# Fitting a minibinder to the helical surface of GreA

A surface that mixes greasy and charged side chains poses an awkward problem: a binder has to cover the hydrocarbon without stranding the charges away from water. This site on the bacterial transcription elongation factor GreA was of that kind, with methionine, isoleucine, leucine and tyrosine lying among basic and acidic residues. The structures and binding outcomes described here all came from computation, and none was measured.

Target sequence: MEHEPVLTSEGMQALEEKLQHLETTRRREVSEQMKNAIDHGDLSENAEYDEARNAYLKLEKQINETATLIARARVIGENDISTESVGVGSLVQIEDVENDSNKKKFRLVGPTESNPENGKISHLCPIGMSLMNSKLGDIVSVNTPGGIKKYKVITIAK

Starting binder, 65 residues: MTPEELVREGDRMMRSGLPSAAQRRLREILRENGLPEDDINLYFLVVRSGDFRLARKQLRFLVNQ

Modelled complex:
């Protein structure tokens, strides 16, 4: 509840398109795979049926997960993006407290919008969760394999 | 029950509009007739998706194994 997924309107639209694709195109494909496995139907070909069964189960899991995320997610509008505190959609710059020349800049995004190579970090990943609701000048702690790292929030932008 | 009777029971359930009692009854019938639980679960997933032709085809395949 405190970690309810938050998405931009673009992110929600992408999820809705994904769900429609899963329920139409993908379902048709896996249903045909199962039909074909049954048509080849003898005991020596149970592996083909097993593969079709697994594909069907995987698709249903994806549909359920995507539909649940759509139902649970809170959608933010552009006017809801604050520069006073960190939230989804914020462009944040942080610096390593122990090395102030080590600065990182990224945009907090929804869980399905993450792309670290383009500077987009999920608000639900460890550093994203640590930054949520922080304010300019706050120091946040993030667990890393090398121990706890502390970062200072130095800019918050839209 | 024969394979053909089992398939007819599946058809009856699908025609009934899938009330919970009909689903539970068919699950028990399939279990009593030796279908593995994983295959029964998948059959009901296919039925729930609305693909009744595939569900019938799948059940016929399973009961003739």

The binder met GreA with its third and fourth helices. Each round altered the current lead, initially this starting design, and was compared with it.

## 1. F61P

F61P was strongly disfavored by the calculation. The binder's Phe61, in helix 4, had rested against target Ile38 and Tyr49, and the proline variant had no reliable docked structure. Proline lacks the backbone NH that a helix needs, so it probably disturbed the helix as well as removing the ring.

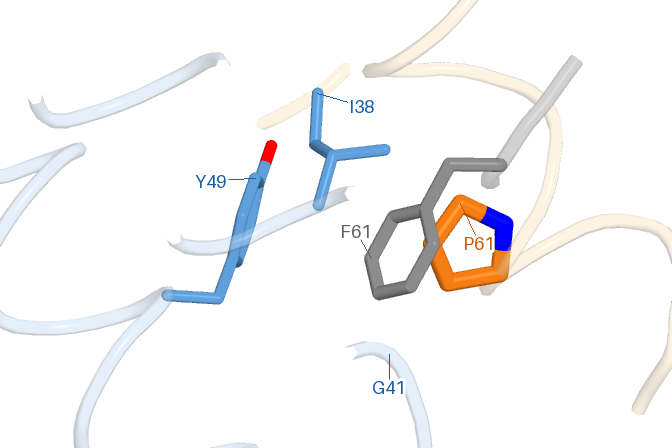
F61P overlaid on the earlier pose, with the old side chain in gray, the new one in orange and target Ile38, Gly41 and Tyr49 in blue. Each close-up shows one of several predicted models, with close polar atoms joined by dashes; the text follows the consensus of the predictions, so the two can differ.

## 2. L42D

With L42D, predicted binding was essentially unchanged. Leu42 in binder helix 3 had touched target Met34, Arg53, Tyr56 and Leu57. Aspartate kept only Arg53, taking over the salt bridge from binder Asp39, while binder Leu45 picked up target Leu57. These replacements may have offset the lost packing, but the lead kept its leucine.

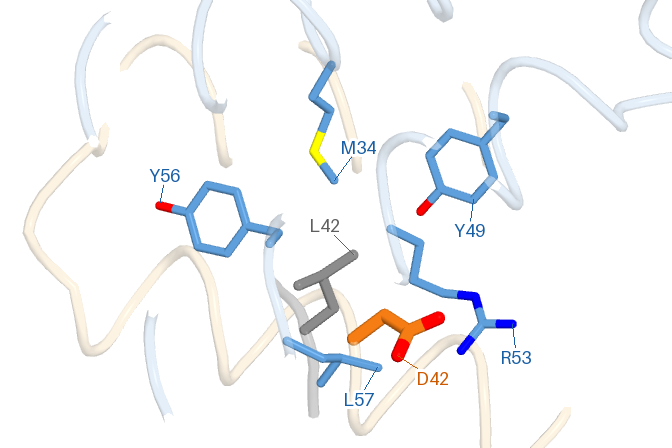
L42D among target Met34, Tyr49, Arg53, Tyr56 and Leu57.

## 3. L54A and K57R

Together, L54A and K57R made no real difference in silico and were not kept. In binder helix 4, Leu54 had lain against target Ser31, Met34 and Lys35; alanine, in a shifted pose, met Ile38 instead. Arginine preserved Lys57's packing on target Ile38 but traded the salt bridge to target Asp39 for a hydrogen bond to the Ile38 backbone.

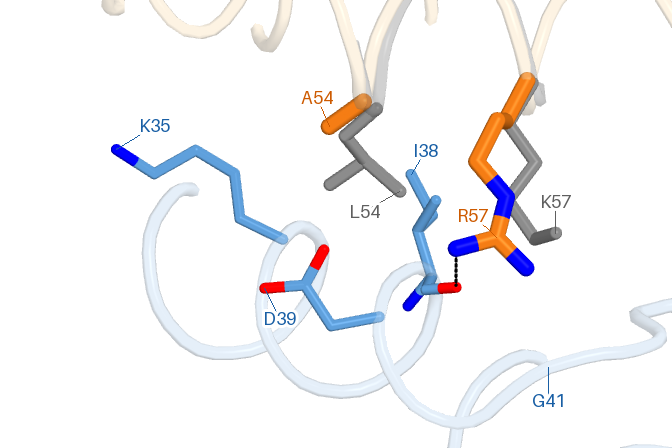
L54A and K57R near target Lys35, Ile38 and Asp39, with the old binder overlaid on the new pose.

## 4. D39G

D39G was expected to hurt badly. Binder Asp39, in helix 3, had paired with target Arg53, and with glycine no dependable pose emerged. Round 2 had tolerated losing that pair, but there another carboxylate stepped in. Glycine offered no substitute and may also have loosened the helix.

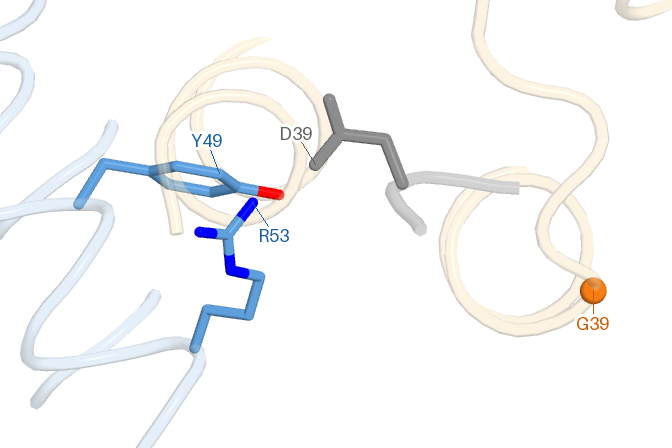
D39G overlaid on the earlier pose beside target Tyr49 and Arg53.

## 5. V46E

Predicted binding was far weaker with V46E. Val46 in binder helix 3 had packed against target Tyr56, whereas the glutamate variant could not be placed with confidence. The likely cost was pushing a longer, charged side chain into a nonpolar contact.

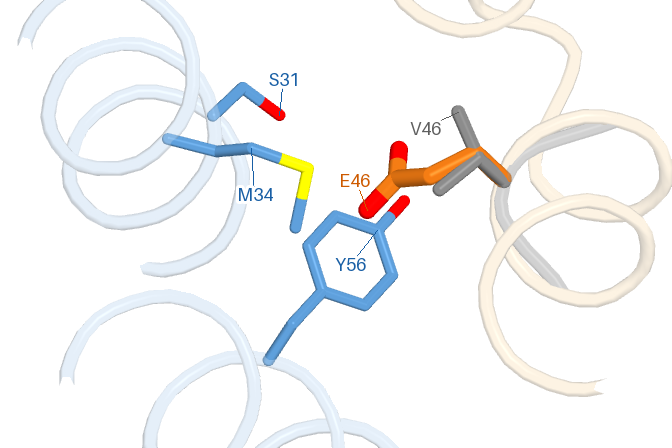
V46E overlaid on the earlier pose near target Ser31, Met34 and Tyr56.

## 6. L54Q

The calculation was indifferent to L54Q, and the lead stood. The binder shifted, and its position 54 left target Ser31, Met34 and Lys35 to touch Ile38 and hydrogen-bond to Asp39. Binder Lys57 lost its salt bridge to that same aspartate. As in round 3, the interface seemed able to rearrange around the loss of this leucine.

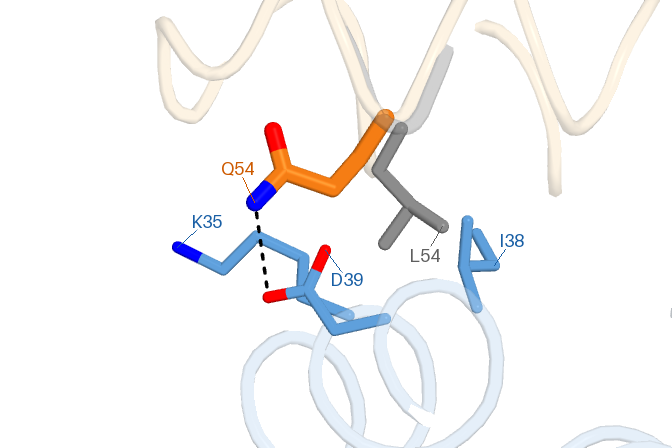
L54Q near target Lys35, Ile38 and Asp39, with the old binder overlaid on the new pose.

## 7. D51K and Q58V

Combining D51K with Q58V left predicted affinity about level, so neither was adopted. Binder Asp51, in the loop between the contacting helices, had only grazed target Ser31, and lysine packed against it. In helix 4, valine retained Gln58's contacts with target Met34 and Ile38 but could not hydrogen-bond to Tyr49. Binder Asp39 bonded to that tyrosine instead, perhaps compensating.

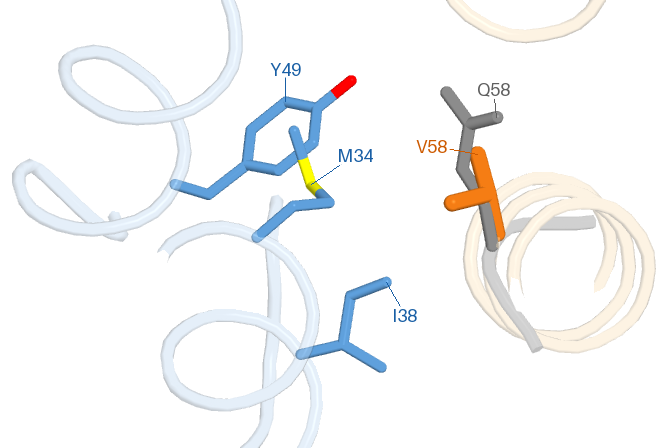
Q58V beside target Met34, Ile38 and Tyr49.

## 8. L54F

L54F underperformed in silico. Leucine's contacts with target Ser31, Met34 and Lys35 gave way to an uncertain pose. Since alanine and glutamine had been accommodated at binder position 54, the bulk and rigidity of the ring were the likely trouble.

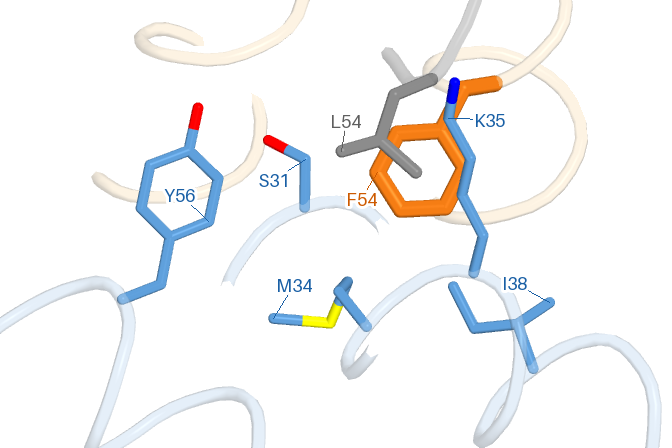
L54F near target Ser31, Met34, Lys35 and Ile38.

## 9. Q65L

Q65L was expected neither to help nor to hurt. The binder's C-terminal glutamine had brushed Leu43 in a target loop, and leucine packed against it properly. A contact at a presumably mobile chain end may be worth little, and the change was not retained.

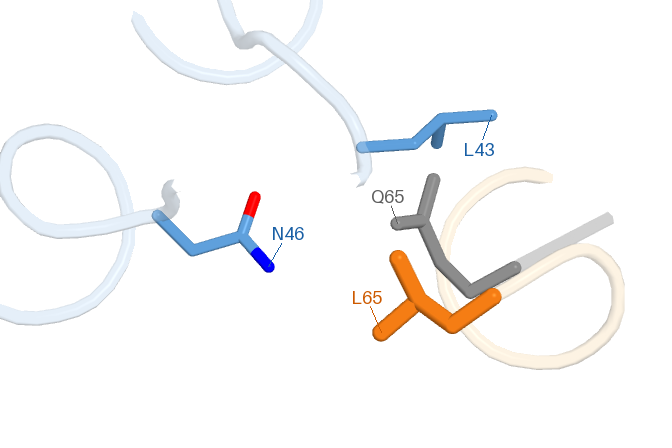
Q65L beside target Leu43 and Asn46.

## 10. L54W

The calculation heavily disfavored L54W. Where binder Leu54 had fitted against target Ser31, Met34 and Lys35, tryptophan yielded no trustworthy arrangement. That the larger ring fared worse than phenylalanine supported the idea of limited room against this target helix.

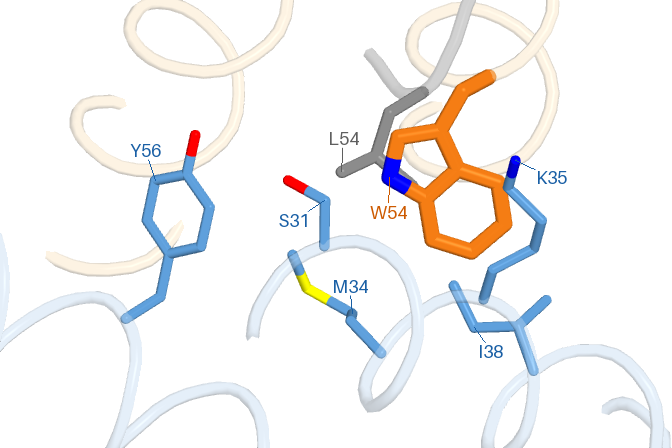
L54W near target Ser31, Met34, Lys35 and Ile38.

## 11. K57F

K57F was expected to reduce affinity. Binder Lys57 had laid its hydrocarbon stem on target Ile38 and offered its charge to target Asp39; with phenylalanine, the docking became unreliable. Losing the salt bridge had been tolerated in rounds 3 and 6, so a stiff nonpolar ring beside the carboxylate seemed the likelier problem.

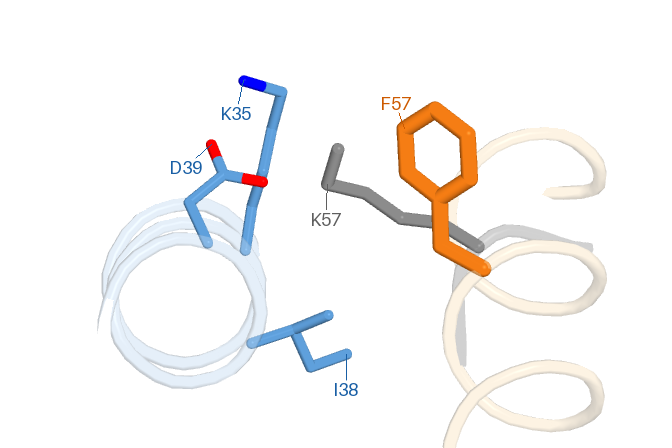
K57F beside target Lys35, Ile38 and Asp39.

## 12. F61L

F61L gave weaker predicted binding. Binder Phe61 had contacted target Ile38 and Tyr49, and the leucine variant settled into no convincing pose. Leucine is nonpolar and suits a helix, so its branched shape may simply have fitted this arrangement less well than the flat ring.

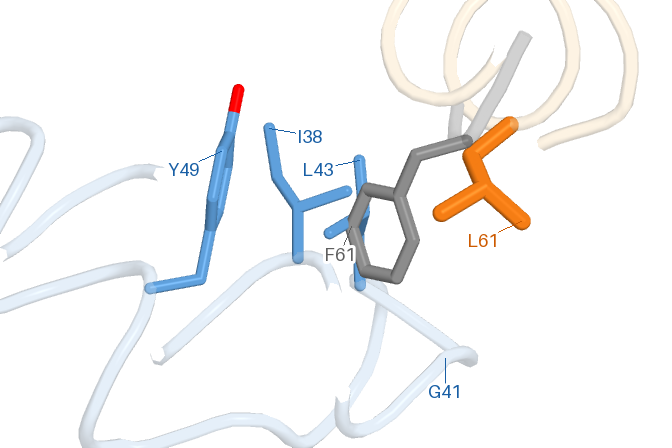
F61L near target Ile38, Leu43 and Tyr49.

## 13. Q58D

Q58D underperformed by a wide margin in silico. Binder Gln58 had packed on target Met34 and Ile38 and hydrogen-bonded to Tyr49, but aspartate left the complex poorly defined. Valine had managed without that bond in round 7, which pointed to the cost of burying a charge among nonpolar side chains.

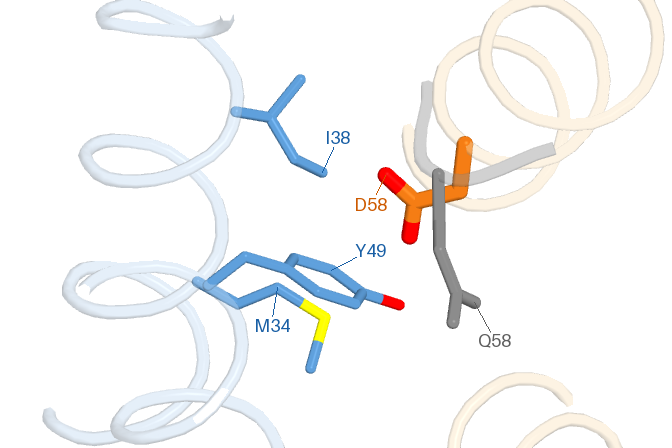
Q58D overlaid on the earlier pose beside target Met34, Ile38 and Tyr49.

## 14. D38K and F61P

Predicted binding fell steeply with D38K and F61P together, and no credible pose remained. Binder Asp38, in helix 3, had made no lasting target contact, while Phe61 had packed on target Ile38 and Tyr49. The proline had been very damaging alone, so little could be learned about the lysine.

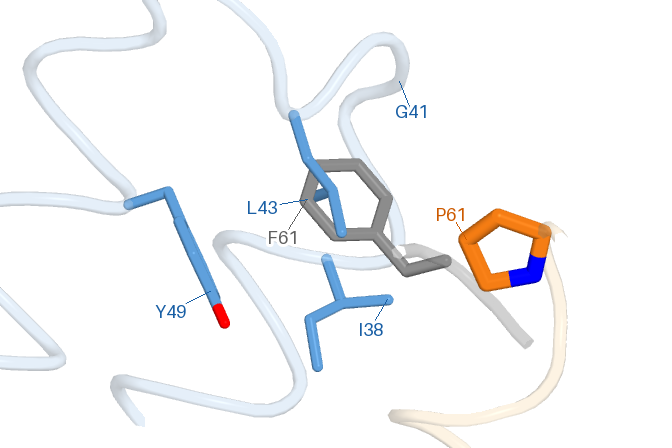
F61P near target Ile38, Leu43 and Tyr49.

## 15. D38L

D38L was favored by the calculation and became the current lead. In place of the unengaged aspartate, binder Leu38 packed against target Arg53, Tyr56 and Leu57, plausibly covering a patch formed by the arginine's stem and its two hydrophobic neighbors. The pose shifted too: binder Asn41 gained target Tyr56 and Leu45 gained Val30 and Ser31, while binder Leu42, Val46 and Leu54 each lost a contact.

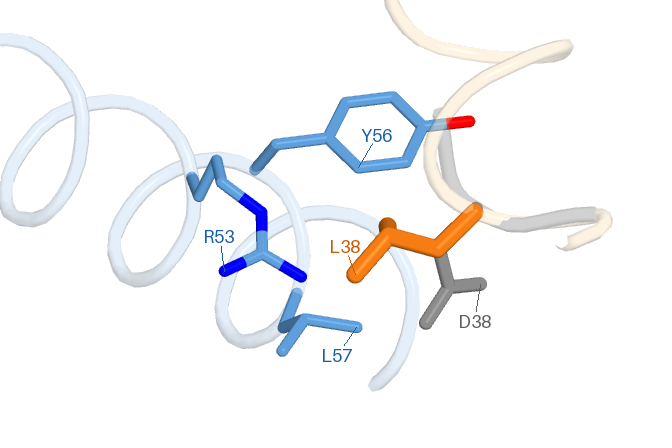
D38L against target Arg53, Tyr56 and Leu57, with the old binder overlaid on the new pose.

## 16. Q58L

Added to that lead, Q58L was expected to enhance affinity and was carried forward. Binder Gln58 had touched target Ile38 and hydrogen-bonded to Tyr49; leucine packed on both, and binder Phe61 regained contact with the tyrosine. Taken with valine and aspartate, this suggested a position that preferred hydrocarbon, with leucine perhaps reaching further than valine.

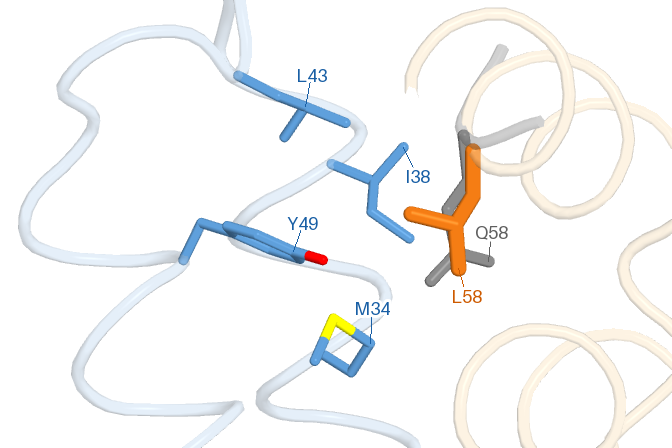
Q58L among target Met34, Ile38, Leu43 and Tyr49.

## 17. L38A

L38A weakened predicted binding, so the leucine stayed. Binder Leu38 had covered target Arg53, Tyr56 and Leu57, which alanine could hardly reach. This argued that the gain in round 15 owed something to leucine's packing, beyond the removal of a negative charge.

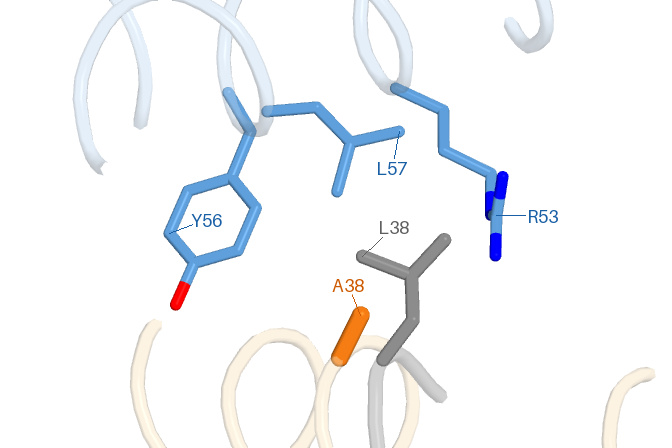
L38A facing target Arg53, Tyr56 and Leu57.

## 18. D51Y

D51Y was disfavored by the calculation. In the current lead, the binder's loop residue Asp51 lay against target Lys35; tyrosine kept that contact and added a hydrogen bond to target Glu32. Binder Ser49 gained a bond to target Ser31, but both it and Val46 lost touch with Lys35. These exchanges did not clearly explain the decline.

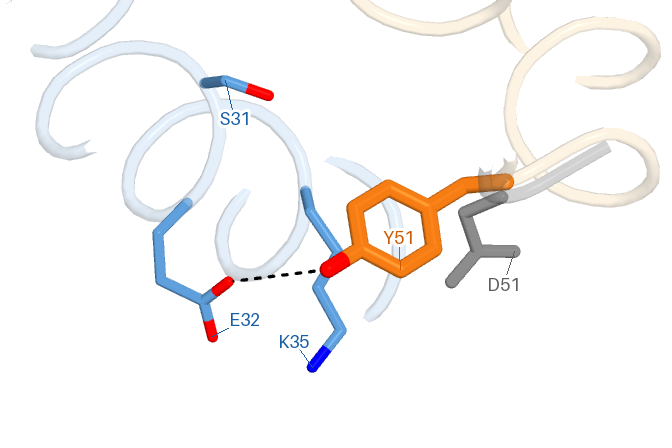
D51Y beside target Ser31, Glu32 and Lys35.

## 19. L45A and F61A

The pair L45A and F61A outperformed the current lead in silico and was kept. Binder Leu45, in helix 3, had touched target Arg27, Ser31 and Tyr56, and alanine met Tyr56 and Glu60. Binder Phe61 had by then been contacting target Leu43, Ser44 and Tyr49, of which alanine retained only Leu43.

The pose shifted, bringing binder Asp39 and Leu42 onto target Tyr49, while binder Leu38 and Asn41 left Tyr56. The smaller side chains may have let the helices reseat, though neither change could be credited alone. The ring at position 61 was evidently dispensable in this setting, despite the earlier results with proline and leucine.

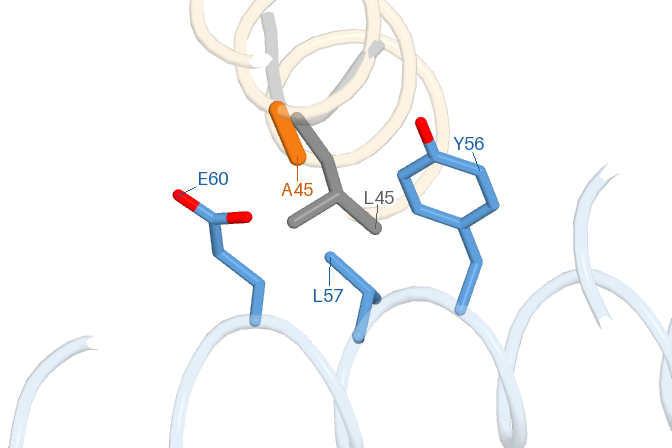
L45A near target Tyr56, Leu57 and Glu60, with the old binder overlaid on the new pose.

## What the predictions favor against GreA

The best design came from round 19 and carried D38L, L45A, Q58L and F61A. Its predicted binding was far stronger than the starting design's, and its interface was modelled with confidence.

Final binder: MTPEELVREGDRMMRSGLPSAAQRRLREILRENGLPELDINLYFAVVRSGDFRLARKLLRALVNQ

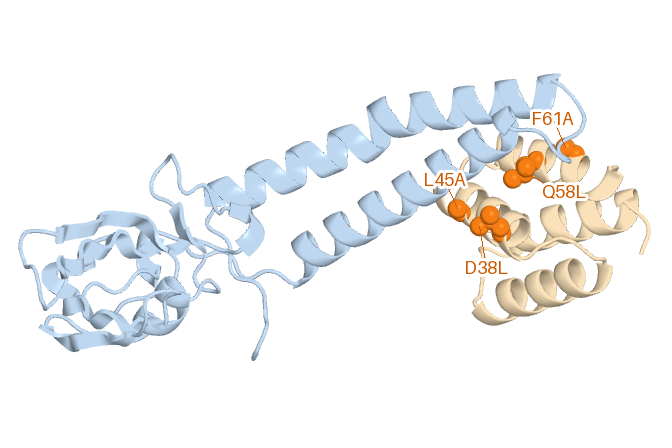
The final complex, with GreA in pale blue, the binder in pale orange and the side chains that differ from the start as orange spheres.

The predictions favored aliphatic cover for two patches. On binder helix 3, Leu38 lay against target Arg53 and Leu57, Val46 met Tyr56, and Leu42 spanned Met34, Tyr49, Arg53, Tyr56 and Leu57, although aspartate had been tolerated there. On helix 4, Leu58 covered target Ile38, and Leu54 met Ser31, Met34 and Lys35, where a small or flexible residue also served. Alanines at binder positions 45 and 61 were favored as a pair.

Complementary charges accompanied this packing: binder Asp39 paired with target Arg53, binder Lys57 with target Asp39, and binder Arg48 with target Glu60, the last never probed by substitution.

The calculations argued against acidic residues at binder positions 46 and 58, aromatic rings at 51, 54 and 57, glycine at 39, alanine at 38 and proline at 61. Overall they favored intact helices, moderately sized nonpolar side chains on the greasy patches, and opposite charges for the ionic groups beside them.